A lone tryptophan sits among two lysines and an arginine on a helix of our target, a bacterial multidrug transporter (the sequence may cover just one domain). That helix and a short strand nearby make up the site for an 86-residue minibinder.

The target sequence: MDISKKDWKLFRERLSGWQENYMEGLVKEYANFLNDDKKPASEKFWELEKRIKEDKRHPGVVMELKKSEVIWDIVRLIRLKVTTYDDLSDFSDELQNEVKRILEMSR

The starting binder: MKFEDIEEVLDYAEELLNKNGYELEYYFDISPDGNPNILKIYLYKGGELKESKAFEFKSEDIAKIYDGLKEYYDEIIEFVEEVVAQ

Folding the sequences together gives this model.
Amino acid sequence: MDISKKDWKLFRERLSGWQENYMEGLVKEYANFLNDDKKPASEKFWELEKRIKEDKRHPGVVMELKKSEVIWDIVRLIRLKVTTYDDLSDFSDELQNEVKRILEMSR
Amino acid sequence: MKFEDIEEVLDYAEELLNKNGYELEYYFDISPDGNPNILKIYLYKGGELKESKAFEFKSEDIAKIYDGLKEYYDEIIEFVEEVVAQ
């Protein structure tokens, strides 16, 4: 899909903030399970290592960006709850409508 | 060079490459304050990969993470110009 240079630049500028917010949520989840006094410390240590290993593959933590894939990337980020449709308000109407169309086609 | 951002650098590079029969592909791997952020550049001619280079970058201000590429603008241009001169 061919997006404008303005939308491409805006996406690159916004993604880091969306990822930071997503990772803030991950850190809170880690803190919550680390505070579980009913689990052994060794179990929590290795579960944390496993969680970080898995989570570092998540688009909310790291993402490869290509201009032609931005529409699909945004749809994926919304479905994974890294960002929301409402966060697209500063993007062009064309981009917003295409993302909405794709989101409405599948669950 | 007088570039305001990485997009101007890449637009200049792409124009120079296209005039010389090369196609530019580039990707950003972005991980704010985590693993290194990477700009990957691939240069194709006739559909075949001819050269590639990667630039790791980071910024102290996460809101301006792409500013970490400012120290590489000249190197990116030199890379492209060197390939074209071959």

Everything said here about binding, structures and outcomes alike, comes from computational prediction and not from measurement. Each candidate makes one replacement in the baseline, meaning the best design so far, and only a replacement that improves on the baseline is carried forward.

The first candidate is E7D, in the binder's first helix. The starting design cannot be placed reliably on the target, so E7 has no contacts to describe. The replacement is predicted to stabilize the complex greatly, and it enters the baseline. D7 forms a salt bridge with the target's R12. Since both side chains are acidic, the gain probably comes from geometry, with the shorter aspartate holding its charge in a better spot.

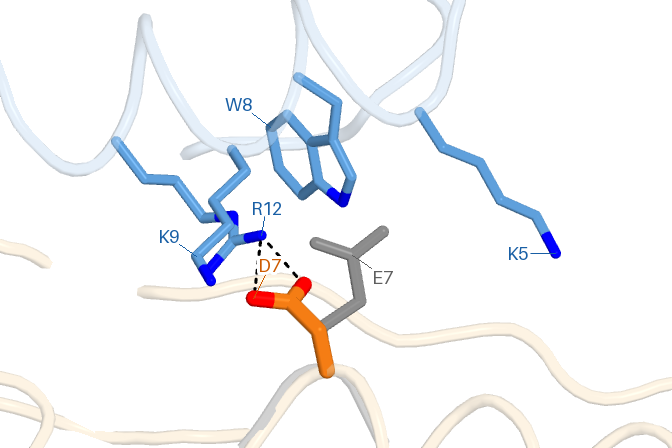
E7D near target residues K5, W8, K9 and R12, with the old side chain in gray, the new one in orange and the target's residues in blue. Each close-up shows one of several predicted models, with close polar atoms joined by dashes; the discussion ignores those that don't recur across predictions.

P32M changes a loop proline that rests against the target's Q19, E20 and M23. The prediction is a less stable complex. Methionine keeps those partners and adds packing and a backbone hydrogen bond with target V61, while binder I62 gains a hydrogen bond to target S16. However, binder S31 loses its hold on target V61 and V62, and binder I30 loses its hydrogen bond to Q19. Proline's rigidity may keep these neighbors in place.

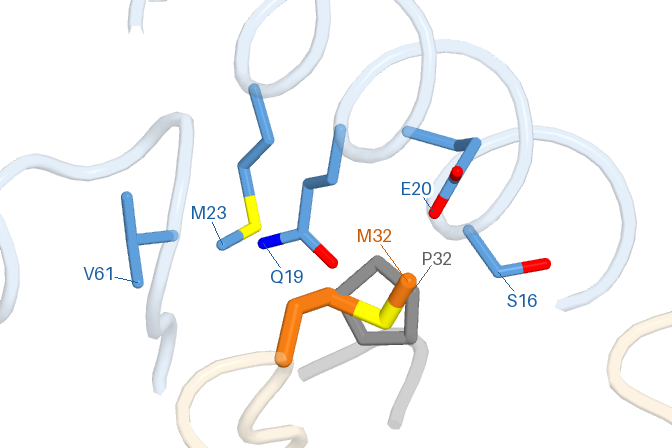
P32M beside target residues S16, Q19, E20, M23 and V61.

On the binder's first strand, Y27E replaces a tyrosine lying against the target's E64 and K66. This is predicted to destabilize the complex. The glutamate makes a salt bridge with K66 but also sits near the negative E64, and binder I30 loses contacts with target Q19, M63 and L65. Repulsion plausibly outweighs the new attraction.

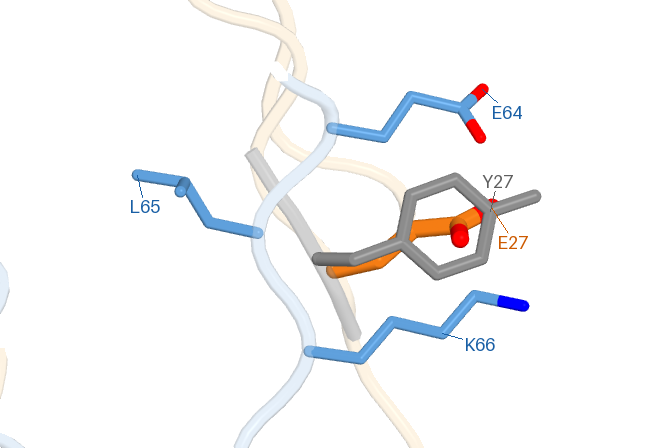
Y27E with the target's E64, L65 and K66.

D7K puts lysine in place of the aspartate paired with target R12. A large destabilization is predicted, and the binder no longer settles into a reliable position. The likely cause is a positive charge facing a helix already rich in them.

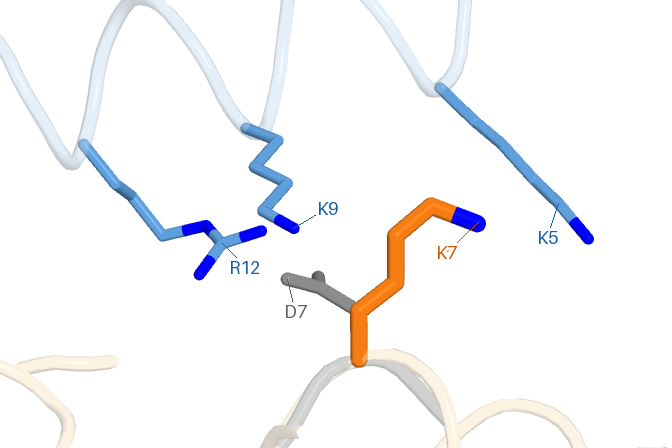
D7K laid onto the earlier design's pose, near target K5, K9 and R12.

Next is F28D, at a strand residue that packs against the target's W8, R12 and L65 and shares a backbone hydrogen bond with L65. It is predicted to destabilize the complex severely, leaving no trustworthy binding arrangement. A small, charged side chain presumably cannot cover the surface that the ring does.

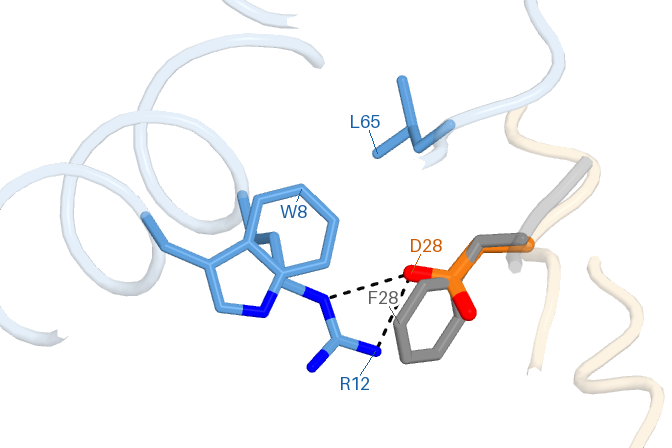
F28D among target residues W8, R12 and L65.

One step along the strand, D29V replaces an aspartate close to the target's similarly charged E64. The modelled complex becomes more stable, and V29 joins D7 in the baseline. Valine only grazes target V62, M63 and E64, so the benefit probably comes from removing repulsion, perhaps helped by valine's preference for strands.

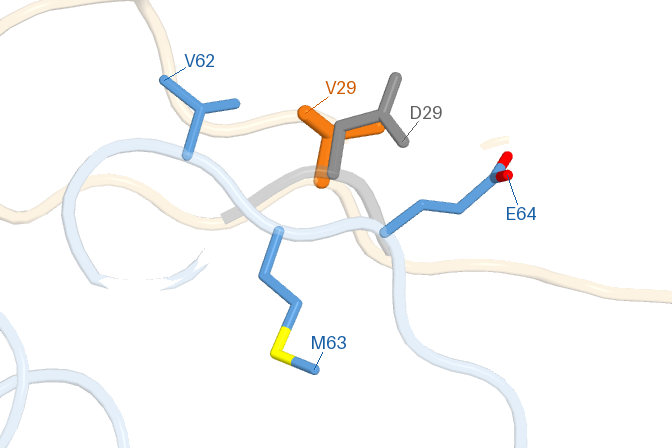
D29V opposite the target's V62, M63 and E64.

S31M alters a loop serine that hydrogen bonds to the backbone of target V61 and leans on V62. The replacement is predicted to destabilize the complex sharply. Methionine still touches V62, but the bond to V61 disappears, as does the one from binder I30 to target Q19. New packing between binder D7 and target K9 does not compensate. The loop seems to depend on a small hydrogen-bonding side chain here.

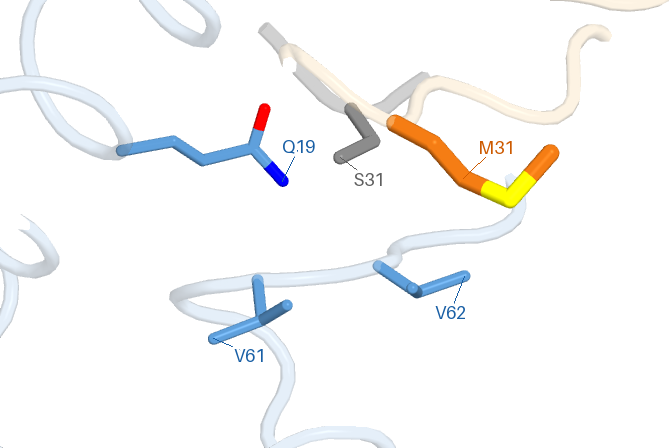
S31M with target residues Q19, V61 and V62.

Back on the first helix, D7L trades the salt-bridge partner of target R12 for a leucine. Predicted stability falls. Leucine nestles against the target's W8, K9 and R12, but that packing appears to be worth less than the charge pair.

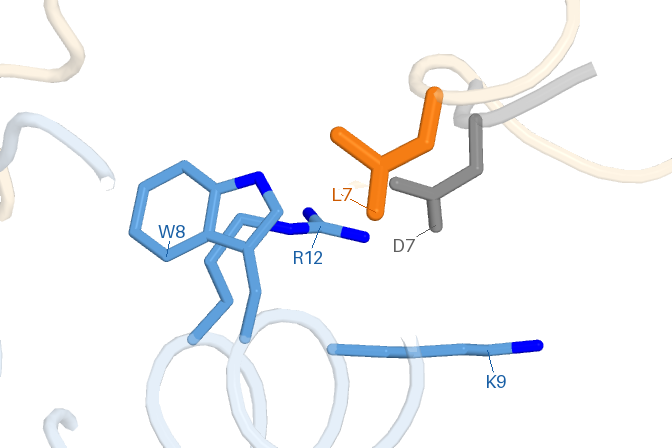
D7L next to the target's W8, K9 and R12.

D7N swaps the same aspartate, with its bridge to target R12, for a neutral residue of similar shape. It is predicted to destabilize the complex. Asparagine hydrogen bonds to R12 and touches target K9, and binder V29 settles against target E64. With shape nearly unchanged, the result suggests that the negative charge itself matters.

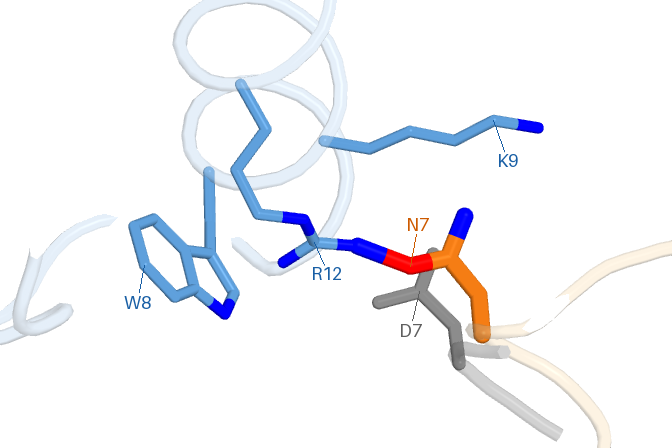
D7N alongside target residues W8, K9 and R12.

In another binder loop, I62T changes an isoleucine resting on the target's S16 and E20. The complex is predicted to be about as stable as before. Threonine only brushes S16, which suggests that the isoleucine's packing contributes little. The baseline keeps I62.

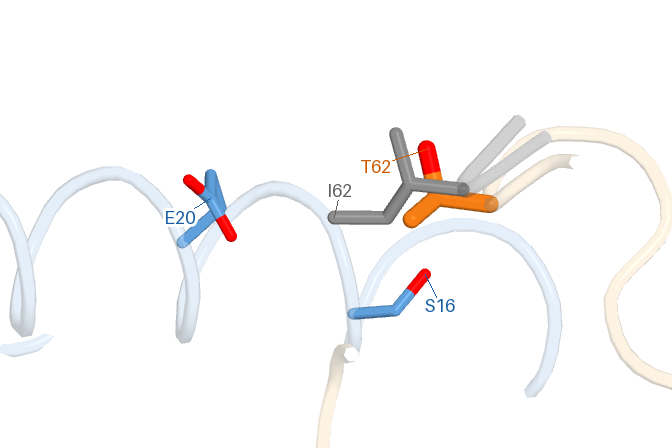
I62T near the target's S16 and E20.

F28Y adds a hydroxyl to the ring that sits against target W8, R12 and L65. Predicted stability is essentially unchanged. Tyrosine preserves that packing and the backbone bond to L65, although binder Y26 loses its hydrogen bond to W8. The aromatic ring looks like the important feature, and F28 stays.

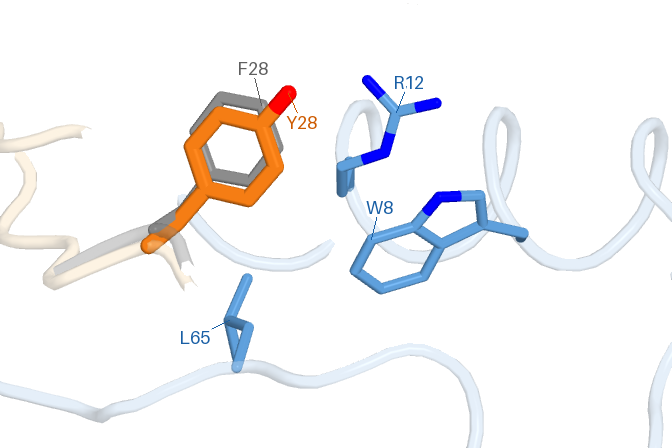
F28Y with target residues W8, R12 and L65.

On the binder's second helix, I65M replaces an isoleucine that hardly reaches target S16. This is predicted neither to stabilize nor to destabilize the complex appreciably. Methionine makes equally faint contact, and binder I62 loses its packing on target E20, apparently at little cost.

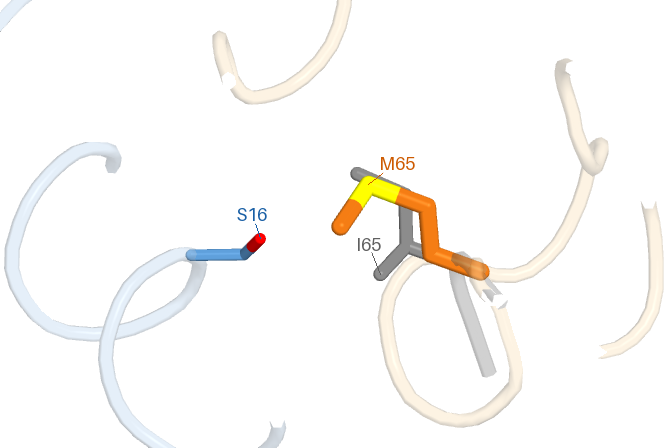
I65M beside the target's S16.

I65Y puts an aromatic ring at the same position, where isoleucine skims target S16. The computed complex is less stable, even though tyrosine now packs against S16. The contacts do not explain the loss.

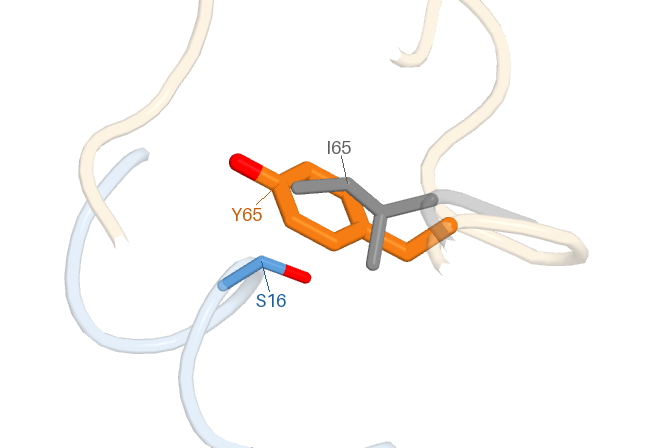
I65Y with target residue S16.

With D7Y, a tyrosine takes the place of the aspartate bridging to target R12. The prediction is a strongly destabilized complex, with no dependable placement of the binder. Leucine and asparagine also give up the charge but suffer less, so the bulky ring may be an additional problem.

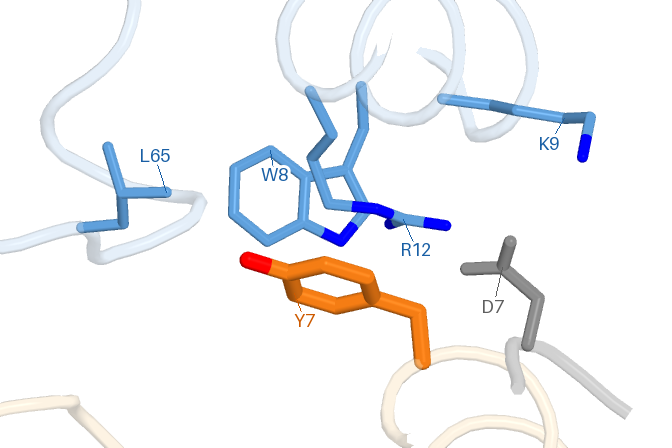
D7Y near target residues W8, K9, R12 and L65.

Y27S shrinks the strand tyrosine that lies across the target's E64 and K66. It is predicted to stabilize the complex, and the baseline now carries E7D/Y27S/D29V. Serine keeps both contacts and hydrogen bonds to E64. The binder's V29 now packs against E64 too, and its K40 forms a salt bridge there, though its F28 loses packing on target L65. A small, neutral side chain may let these partners gather around E64 without the repulsion that glutamate brings.

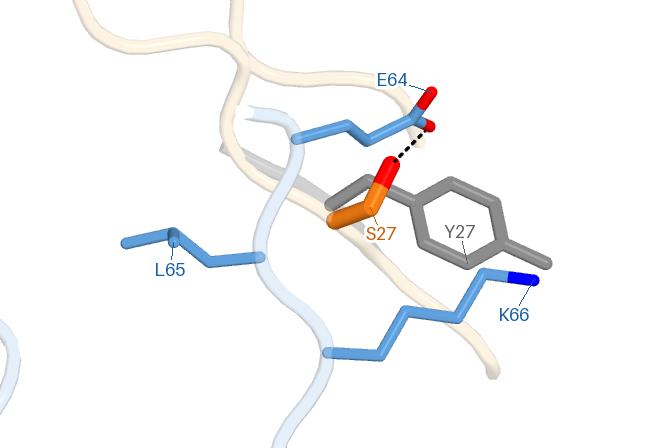
Y27S opposite the target's E64, L65 and K66.

I62H revisits the loop isoleucine, which in this baseline touches target S16 and E20 and hydrogen bonds to S16 through its backbone. Modelled stability holds about level, so I62 remains. Histidine makes only glancing contact with S16, again suggesting a tolerant position.

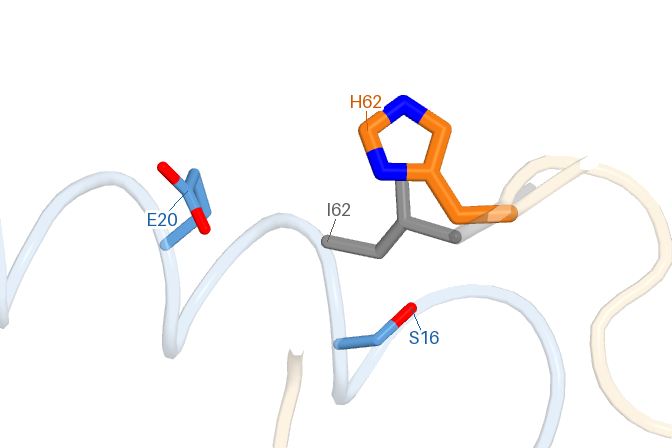
I62H with target residues S16 and E20.

V29S puts serine where valine rests on target E64. This is predicted to destabilize the complex greatly. Serine scarcely meets target V62, M63 and E64, binder K40 loses its salt bridge, and binder I30 comes away from target L65. Valine's branched side chain may brace the strand and so support the contacts around it.

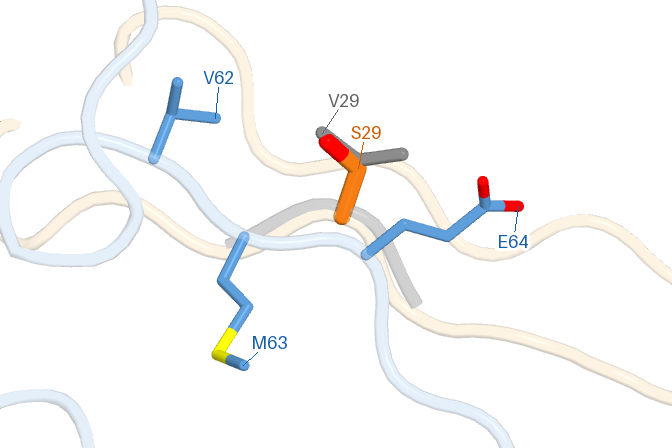
V29S across from the target's V62, M63 and E64.

S27T adds a methyl group to the serine that hydrogen bonds to target E64 and touches both E64 and K66. It makes no real difference to predicted stability, and S27 stays. Threonine keeps those interactions and reaches target L65, while binder F28 regains packing on L65 and binder P32 on target E20. A small side chain with a hydroxyl seems sufficient, with the extra packing adding little.

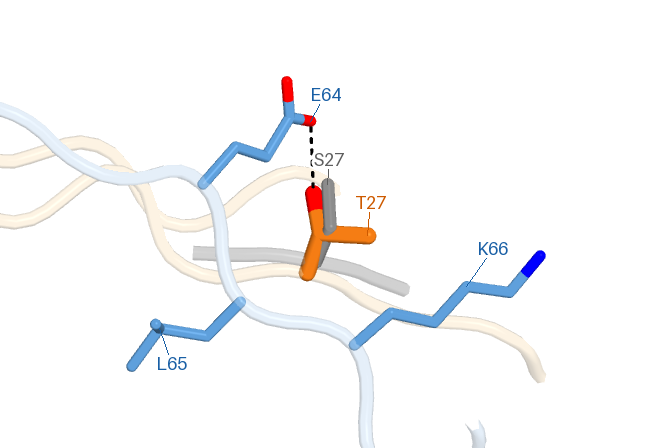
S27T with target residues E64, L65 and K66.

The best design in the series is E7D/Y27S/D29V, with a confidently modelled interface and a complex predicted to be far more stable than that of the starting binder.

Its sequence: MKFEDIDEVLDYAEELLNKNGYELEYSFVISPDGNPNILKIYLYKGGELKESKAFEFKSEDIAKIYDGLKEYYDEIIEFVEEVVAQ

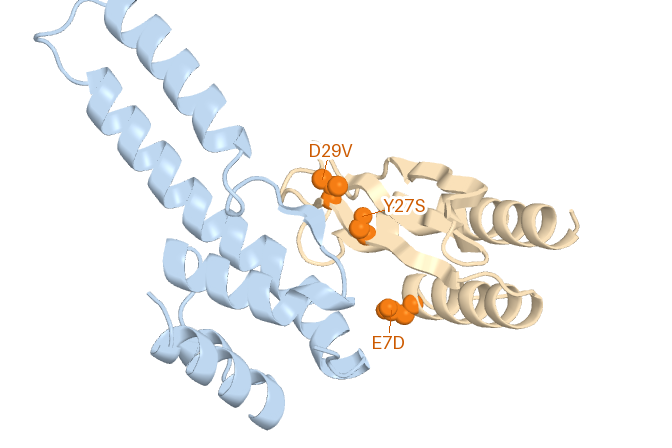
The whole final complex, with the target in pale blue, the binder in pale orange and the side chains that differ from the start as orange spheres.

Against this target, the predictions favor a binder that meets the positive helix with acids and pairs with the short strand. Binder D5, D7 and D11 form salt bridges with target K9, R12 and K5, respectively. At position 7, aspartate beats every alternative tried, including glutamate. Binder position 28 calls for an aromatic ring, phenylalanine or tyrosine, against target W8 and R12, with binder Y26 and Y66 packing on the same patch.

The backbones of binder F28 and I30 pair with target L65 and M63. Around target E64, the favored binder residues are serine or threonine at 27 and valine at 29, with K40 supplying the opposite charge. The following loop does better with S31 and P32 than with methionine at either place, while position 62 tolerates change. The choices to avoid in the binder are acids at 27 through 29, serine at 29, a positive or bulky residue at 7, and tyrosine at 65.